# A nanobody against a family 9 glycosyltransferase

The nanobody covered a patch of the target built around a short helix, which offered an arginine, a methionine and a tryptophan, with nonpolar side chains from nearby loops and a strand alongside. The target was a glycosyltransferase family 9 protein from Xanthomonadaceae, possibly a single domain of it.

Target sequence: MIFDLRGGHLGDVMLAMPAMRVGDGVIVAEQHRIPGLDVTWLDAGKGVQSRHAPGLHMTKAWTLAVGREPIKHRLLPRERKLLLVIAPDVDAKERQWDKWGALRNALPGAVWITGRVSRRMWMWVLNAAHTVICPDTGTAHMADALGARVIGLYGRTFQQYAPTWDSSHCIARDRVTDICVEDVLERLHV

Starting nanobody: EVQLLESGGGLVQPGGSLRLSCAASGRTFSDGFLAWFRQAPGKERELVSEIFSGGGTDYADSVKGRFTISRDNSKNTLYLQMNSLKPEDTAVYYCNAVYLEPNGILQYWGQGTLVTVSS

Predicted starting complex, target first:
Amino acid sequence: MIFDLRGGHLGDVMLAMPAMRVGDGVIVAEQHRIPGLDVTWLDAGKGVQSRHAPGLHMTKAWTLAVGREPIKHRLLPRERKLLLVIAPDVDAKERQWDKWGALRNALPGAVWITGRVSRRMWMWVLNAAHTVICPDTGTAHMADALGARVIGLYGRTFQQYAPTWDSSHCIARDRVTDICVEDVLERLHV
Amino acid sequence: EVQLLESGGGLVQPGGSLRLSCAASGRTFSDGFLAWFRQAPGKERELVSEIFSGGGTDYADSVKGRFTISRDNSKNTLYLQMNSLKPEDTAVYYCNAVYLEPNGILQYWGQGTLVTVSS
Repeated sequence: MIFDLRGGHLGDVMLAMPAMRVGDGVIVAEQHRIPGLDVTWLDAGKGVQSRHAPGLHMTKAWTLAVGREPIKHRLLPRERKLLLVIAPDVDAKERQWDKWGALRNALPGAVWITGRVSRRMWMWVLNAAHTVICPDTGTAHMADALGARVIGLYGRTFQQYAPTWDSSHCIARDRVTDICVEDVLERLHV
Repeated sequence: EVQLLESGGGLVQPGGSLRLSCAASGRTFSDGFLAWFRQAPGKERELVSEIFSGGGTDYADSVKGRFTISRDNSKNTLYLQMNSLKPEDTAVYYCNAVYLEPNGILQYWGQGTLVTVSS
């Protein structure tokens, strides 16, 4: 099976990954390829595409397109040295949360990932986390795939882009900026 | 106190080889995410290669197939074997170690070792 993810980002690859098997091909730009996934990375070709629709989760769209049940891939050996990781960065303005400073003041013991790090470093830190707080980004999907508890901050796109395996701790509102710090703190204490 | 000390740099002709070493004191490398970076004159520091406790390695495209990162935990030493050296490999090479603690991420840098590739 060849998956056509041209024009997609890392999060799109992560959402398609549960439909993938060993030996499949994946067409995507090099910066969005996942270390440790046993597929053939391709620059060009012809492959399957999924459809987008309101209310259709993107992993479900992929599993339907290829006629497969979702599976969880082991990307790294499990390691849990960190209680809480916060990864606030996101490029899209509509996904940016405006209360990260207040959250930092409330959680002085949390580990923050900001700025540029290598893909392997980023995966290594997320794999060490029991809990990850992040916006609707590739971080939410990578942390979920690595088995961390994800507190994802979502706007209207939650039904399409929620973490595949455990979305039960995420917070979704009409706008990301409608999420308050107390919403996040309540999720940490459950 | 953690200290990283690079060695093995020098002047070498194109096509030659060098082996860089980074000896750590004050902490073991066994739990670390380890890397080599380099900085050429007038350029930003760039990642060359990385290795972590799970044994995974990665390389910048410009050095793949020519450079090999490795470590010897019994000697607490990180290595970079550099083969088929080119003038564009001329840079100061830095050892980097990153550790996870429950309350933070700790990062250490060496002072660097100069590699010059010139005829």

Residues are numbered sequentially along each chain, without an antibody numbering scheme. Nothing here was measured: all structures were predicted, and each effect came from comparing how well the modelled interfaces scored.

At the start, the nanobody's F33 in CDR1 and V98 in CDR3 lay against the target's M121 and W124. Further along CDR3, L100 met the target's K81, L82 and W124, while I105 rested on its V111 and V125. From CDR2, E50, F52 and D58 engaged the target's S118, L76 and R120, respectively. Each variant added one mutation to the running best and was compared with it.

## CDR3 and CDR1 around the target's W124

Y99D, in CDR3, was predicted to diminish binding sharply. Tyrosine and aspartate alike only grazed the target's W124, but the neighboring L100 shifted from the target's L82 to L83. The tyrosine may have helped shape the loop in a way that a small, charged residue could not.

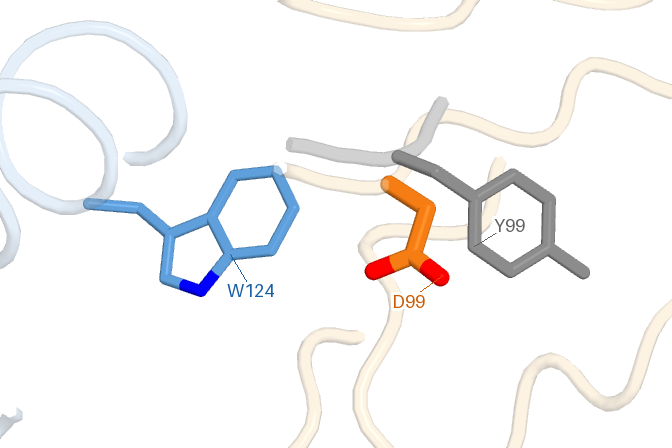
Y99D beside the target's W124, with the old side chain in gray, the new one in orange and target residues in blue. Only one of the repeated predictions is pictured each time, with dashes for its possible hydrogen bonds; the discussion ignores those that don't recur across predictions.

P102T left predicted affinity essentially unchanged. The CDR3 proline had brushed the target's K81 and L82, and threonine added only a light touch on L83. A salt bridge appeared between the nanobody's D31 and the target's K81 without a net benefit, and proline stayed.

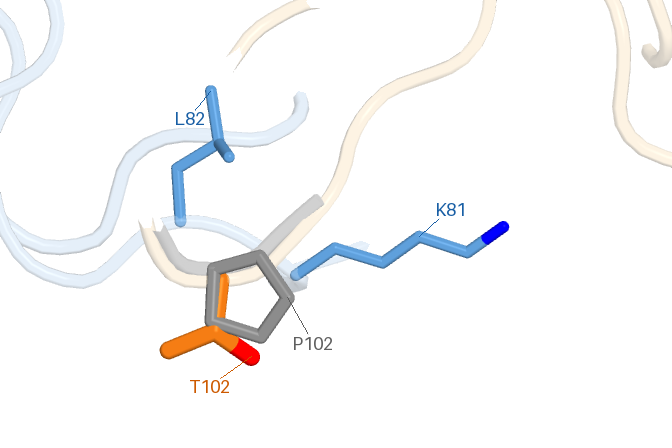
P102T with the target's K81 and L82.

With F33Y, predicted affinity decreased steeply. Phenylalanine had packed against R120, M121 and W124 on the target helix, whereas tyrosine kept M121 and W124 but lost R120. The added hydroxyl probably fitted poorly here, since a polar group in a close-packed site needs both room and a hydrogen-bonding partner.

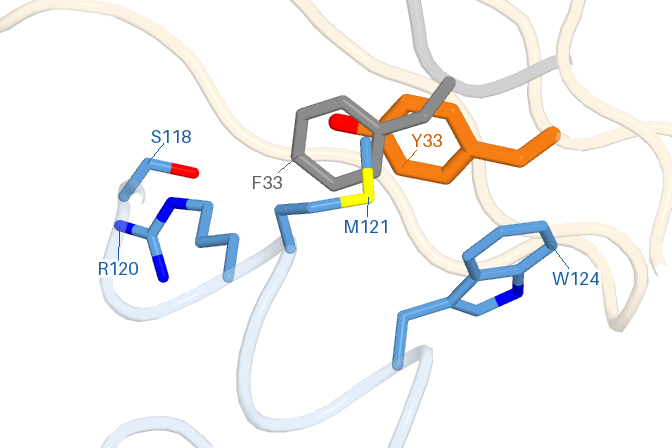
F33Y among the target's S118, R120, M121 and W124.

G104A was predicted to boost binding and became the running best. The CDR3 glycine had lain lightly against the target's V111, and alanine skimmed L82 as well. The clearer change was at the nanobody's P102, which now packed against the target's L83 and formed a backbone-to-backbone hydrogen bond with it. Alanine allows fewer conformations than glycine, so it may have settled the loop against the target.

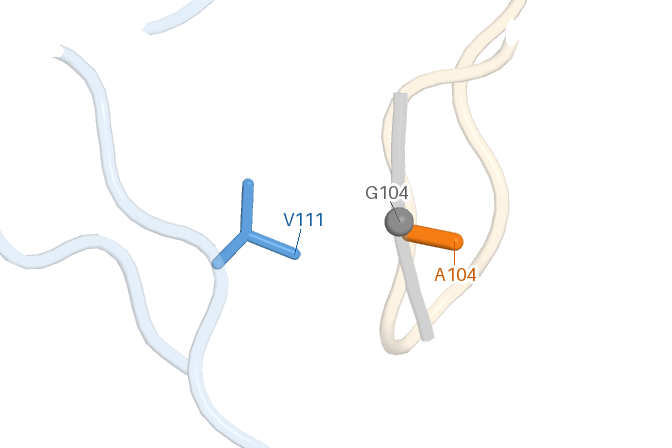
G104A next to the target's V111.

## CDR3 positions 99 and 100

L100I ranked far worse than the running best, which now carried A104. Leucine had nestled among the target's K81, L82 and W124, but with isoleucine the complex could not be modelled confidently. The two residues are equally large and similarly hydrophobic, which suggests that shape mattered: isoleucine branches right beside the backbone, and leucine one carbon further out.

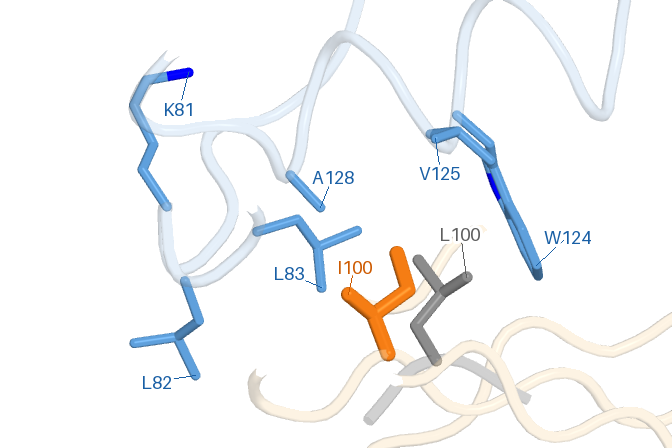
L100I surrounded by the target's K81, L82, L83, W124, V125 and A128.

Predicted affinity was also much lower for Y99R. Arginine gave up the tyrosine's faint contact with the target's W124 and found no consistent partner. So small a loss hardly explained the result, though it showed that a positive charge could fare as poorly as a negative one.

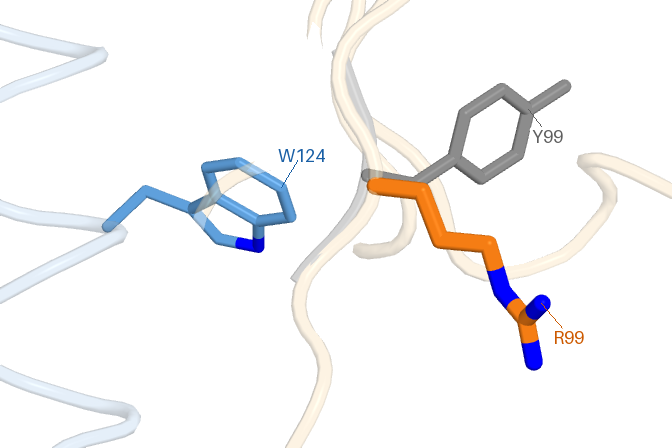
Y99R near the target's W124.

The Y99K variant was predicted to bind more weakly. Lysine still brushed the target's W124, as tyrosine had, but the nanobody's L100 lost its packing against the target's K81. Taken together, the charged replacements suggested that Y99 worked indirectly, perhaps by supporting the loop that presented L100.

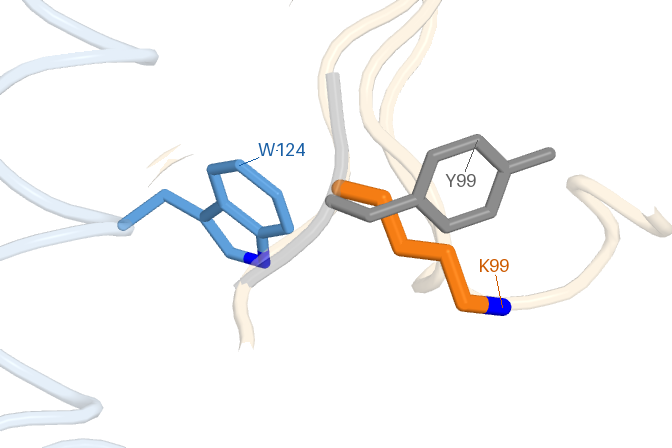
Y99K alongside the target's W124.

## The helix face and the adjoining loops

D58P, in CDR2, decreased predicted affinity substantially. Aspartate had both packed against the target's R120 and formed a salt bridge with it, and proline kept only the packing. The nanobody's F52 gained contact with the target's W124, while P102 lost its packing on L83. The missing charge pair was the likeliest cause, although proline could also have strained the backbone.

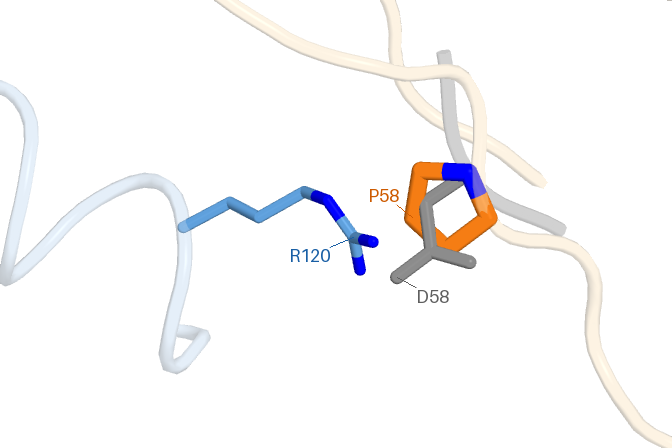
D58P facing the target's R120.

Back in CDR3, L100P ranked far below the running best. The leucine's contacts with the target's K81, L82 and W124 gave way to an unreliable model of the complex. Proline has a shorter reach and restricts the backbone, either of which could have spoiled the fit.

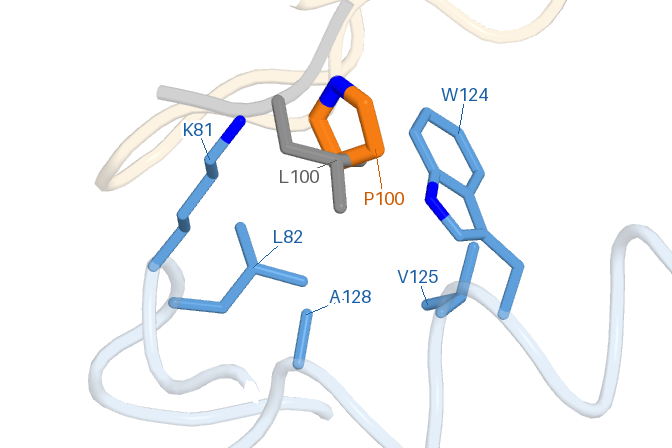
L100P laid onto the earlier design's pose, with the target's K81, L82, W124, V125 and A128.

V98A was predicted to diminish binding. Valine had reached both M121 and W124 on the target, while alanine reached only W124. Packing also disappeared between the nanobody's D58 and the target's R120, and between P102 and the target's L83. Removing two methyl groups apparently loosened the interface beyond the mutated site.

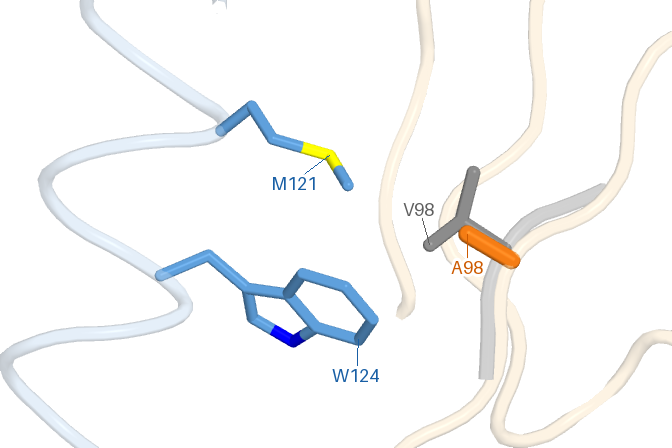
V98A against the target's M121 and W124.

For E50Q, in CDR2, predicted affinity was far lower. Glutamate had made a hydrogen bond to the target's S118, and the glutamine variant yielded no dependable binding arrangement. Because the swap preserves size, the negative charge probably mattered. A carboxylate is a stronger hydrogen-bond acceptor than an amide, and it would also suit the target's nearby R120.

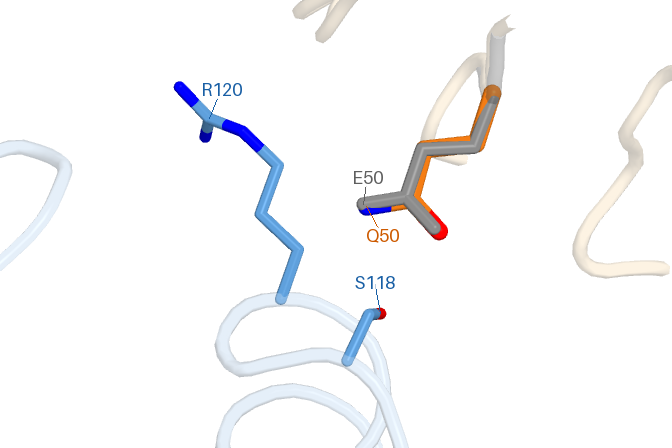
E50Q laid onto the earlier design's pose, with the target's S118 and R120.

## The CDR2 turn beside the target's R120

T57P increased predicted affinity and joined G104A in the running best. Like the threonine before it, proline made only glancing contact with the target's R120. The gains came elsewhere in CDR2, where E50 now packed against the target's R120 and F52 against its W124. Proline may have stiffened the loop in a shape that presented those side chains well.

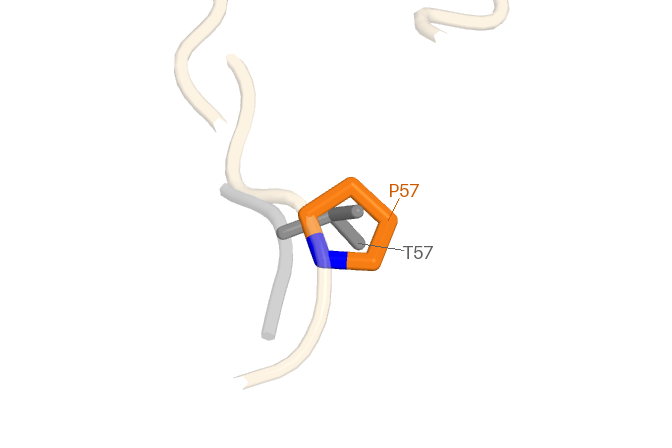
T57P, with no target residue close enough to be drawn.

One position earlier, G56P ranked about level with the new running best. Glycine and proline both skirted the target's R120, and no other contact changed. Extra rigidity seemed to offer nothing at this position.

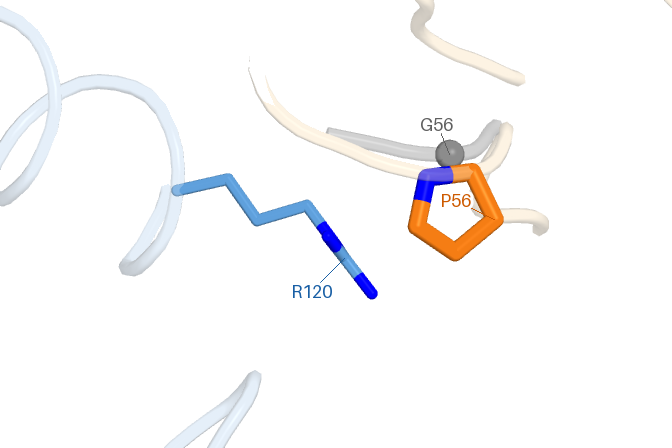
G56P near the target's R120.

G56Q likewise made no appreciable difference to predicted affinity. The longer, polar glutamine had the same marginal contact with the target's R120 as glycine, which was retained. Tolerance of such different residues suggested that a side chain here had little to do with the target.

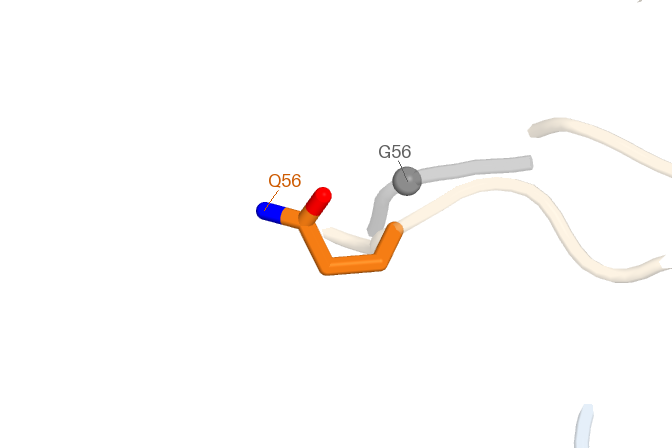
G56Q, which has no target residue near enough to be shown.

## The target's loops on either side of the helix

With L100N, the nanobody was predicted to bind much more weakly. In place of the leucine's packing on the target's K81, L82 and W124, there was no trustworthy model of the interface. Asparagine branches at the same point as leucine but ends in a polar amide, probably a poor match for these largely nonpolar surroundings.

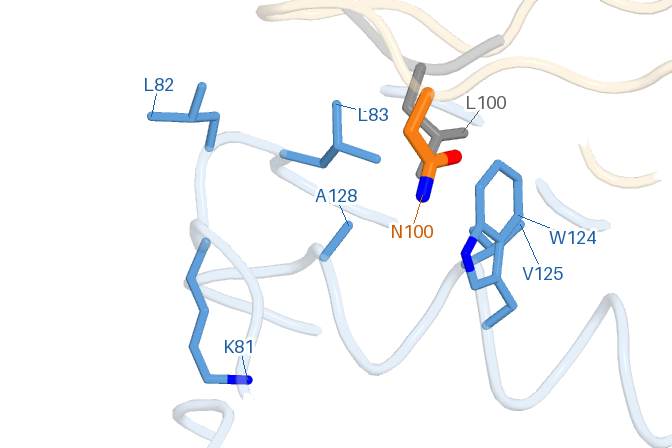
L100N amid the target's K81, L82, L83, W124, V125 and A128.

L100Y also ranked far worse. The leucine's seat among the target's K81, L82 and W124 was again replaced by an uncertain placement, so no new contacts could be read. The aromatic ring may simply have been too large. With isoleucine, proline and asparagine also disfavored, the site appeared to need both the shape and the nonpolar character of leucine.

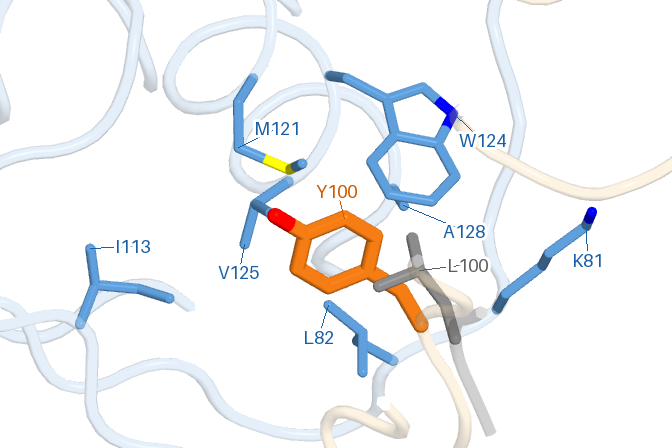
L100Y laid onto the earlier design's pose, with the target's K81, L82, I113, M121, W124, V125 and A128.

The G55L variant was predicted to bind more tightly and became the running best. This CDR2 glycine had made no lasting contact, whereas leucine packed against the target's P35 and L76. The backbone of the nanobody's G56 also gained a hydrogen bond to the target's R120. The new side chain probably helped by covering a nonpolar patch that glycine could not reach.

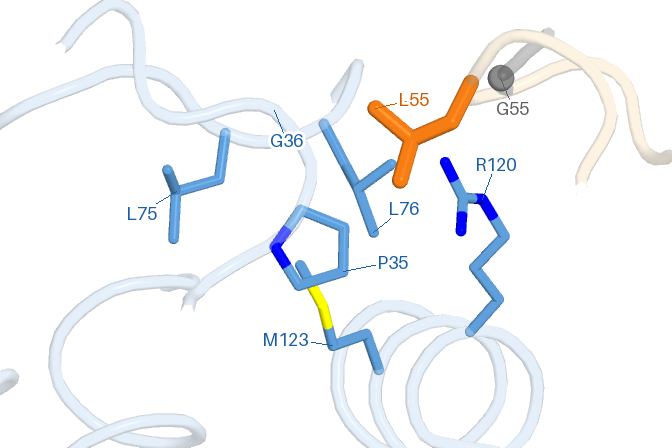
G55L with the target's P35, G36, L75, L76, R120 and M123.

## What the predictions favor

The best design overall combined G55L, T57P and G104A. It ranked far better than the starting nanobody, and its interface was predicted with confidence.

Final nanobody: EVQLLESGGGLVQPGGSLRLSCAASGRTFSDGFLAWFRQAPGKERELVSEIFSGLGPDYADSVKGRFTISRDNSKNTLYLQMNSLKPEDTAVYYCNAVYLEPNAILQYWGQGTLVTVSS

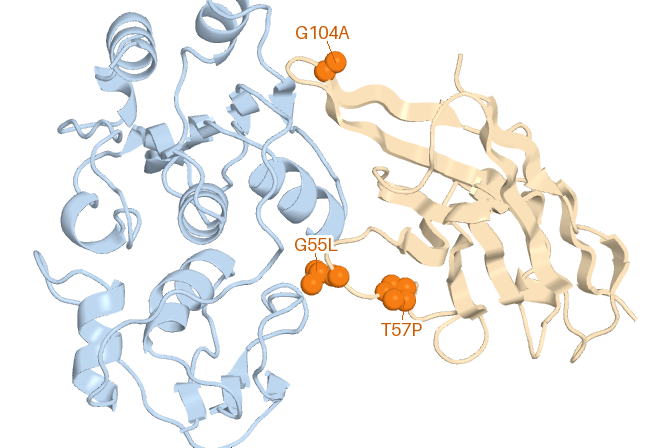
The whole final complex, with the target in pale blue, the nanobody in pale orange and the side chains that differ from the start as orange spheres.

The predictions favor a close nonpolar fit around the target's M121 and W124, supplied by phenylalanine at nanobody position 33, valine at 98 and leucine at 100. They also favor acidic residues at 50 and 58, facing the target's S118 and R120. The nanobody's F52 and I105 added packing, and its D31 paired with the target's K81, but these were never mutated, so their importance remains untested.

At the edges, the models prefer a leucine at nanobody position 55 that reaches the target's P35 and L76, along with proline at 57 and alanine at 104, both of which appeared to improve their neighbors' contacts. Positions 56 and 102 tolerated the replacements tried. The changes to avoid, on these predictions, are a hydroxyl on the ring at 33, a smaller side chain at 98, a charge in place of Y99, the loss of either acid at 50 or 58, and a change of shape, size or polarity at L100.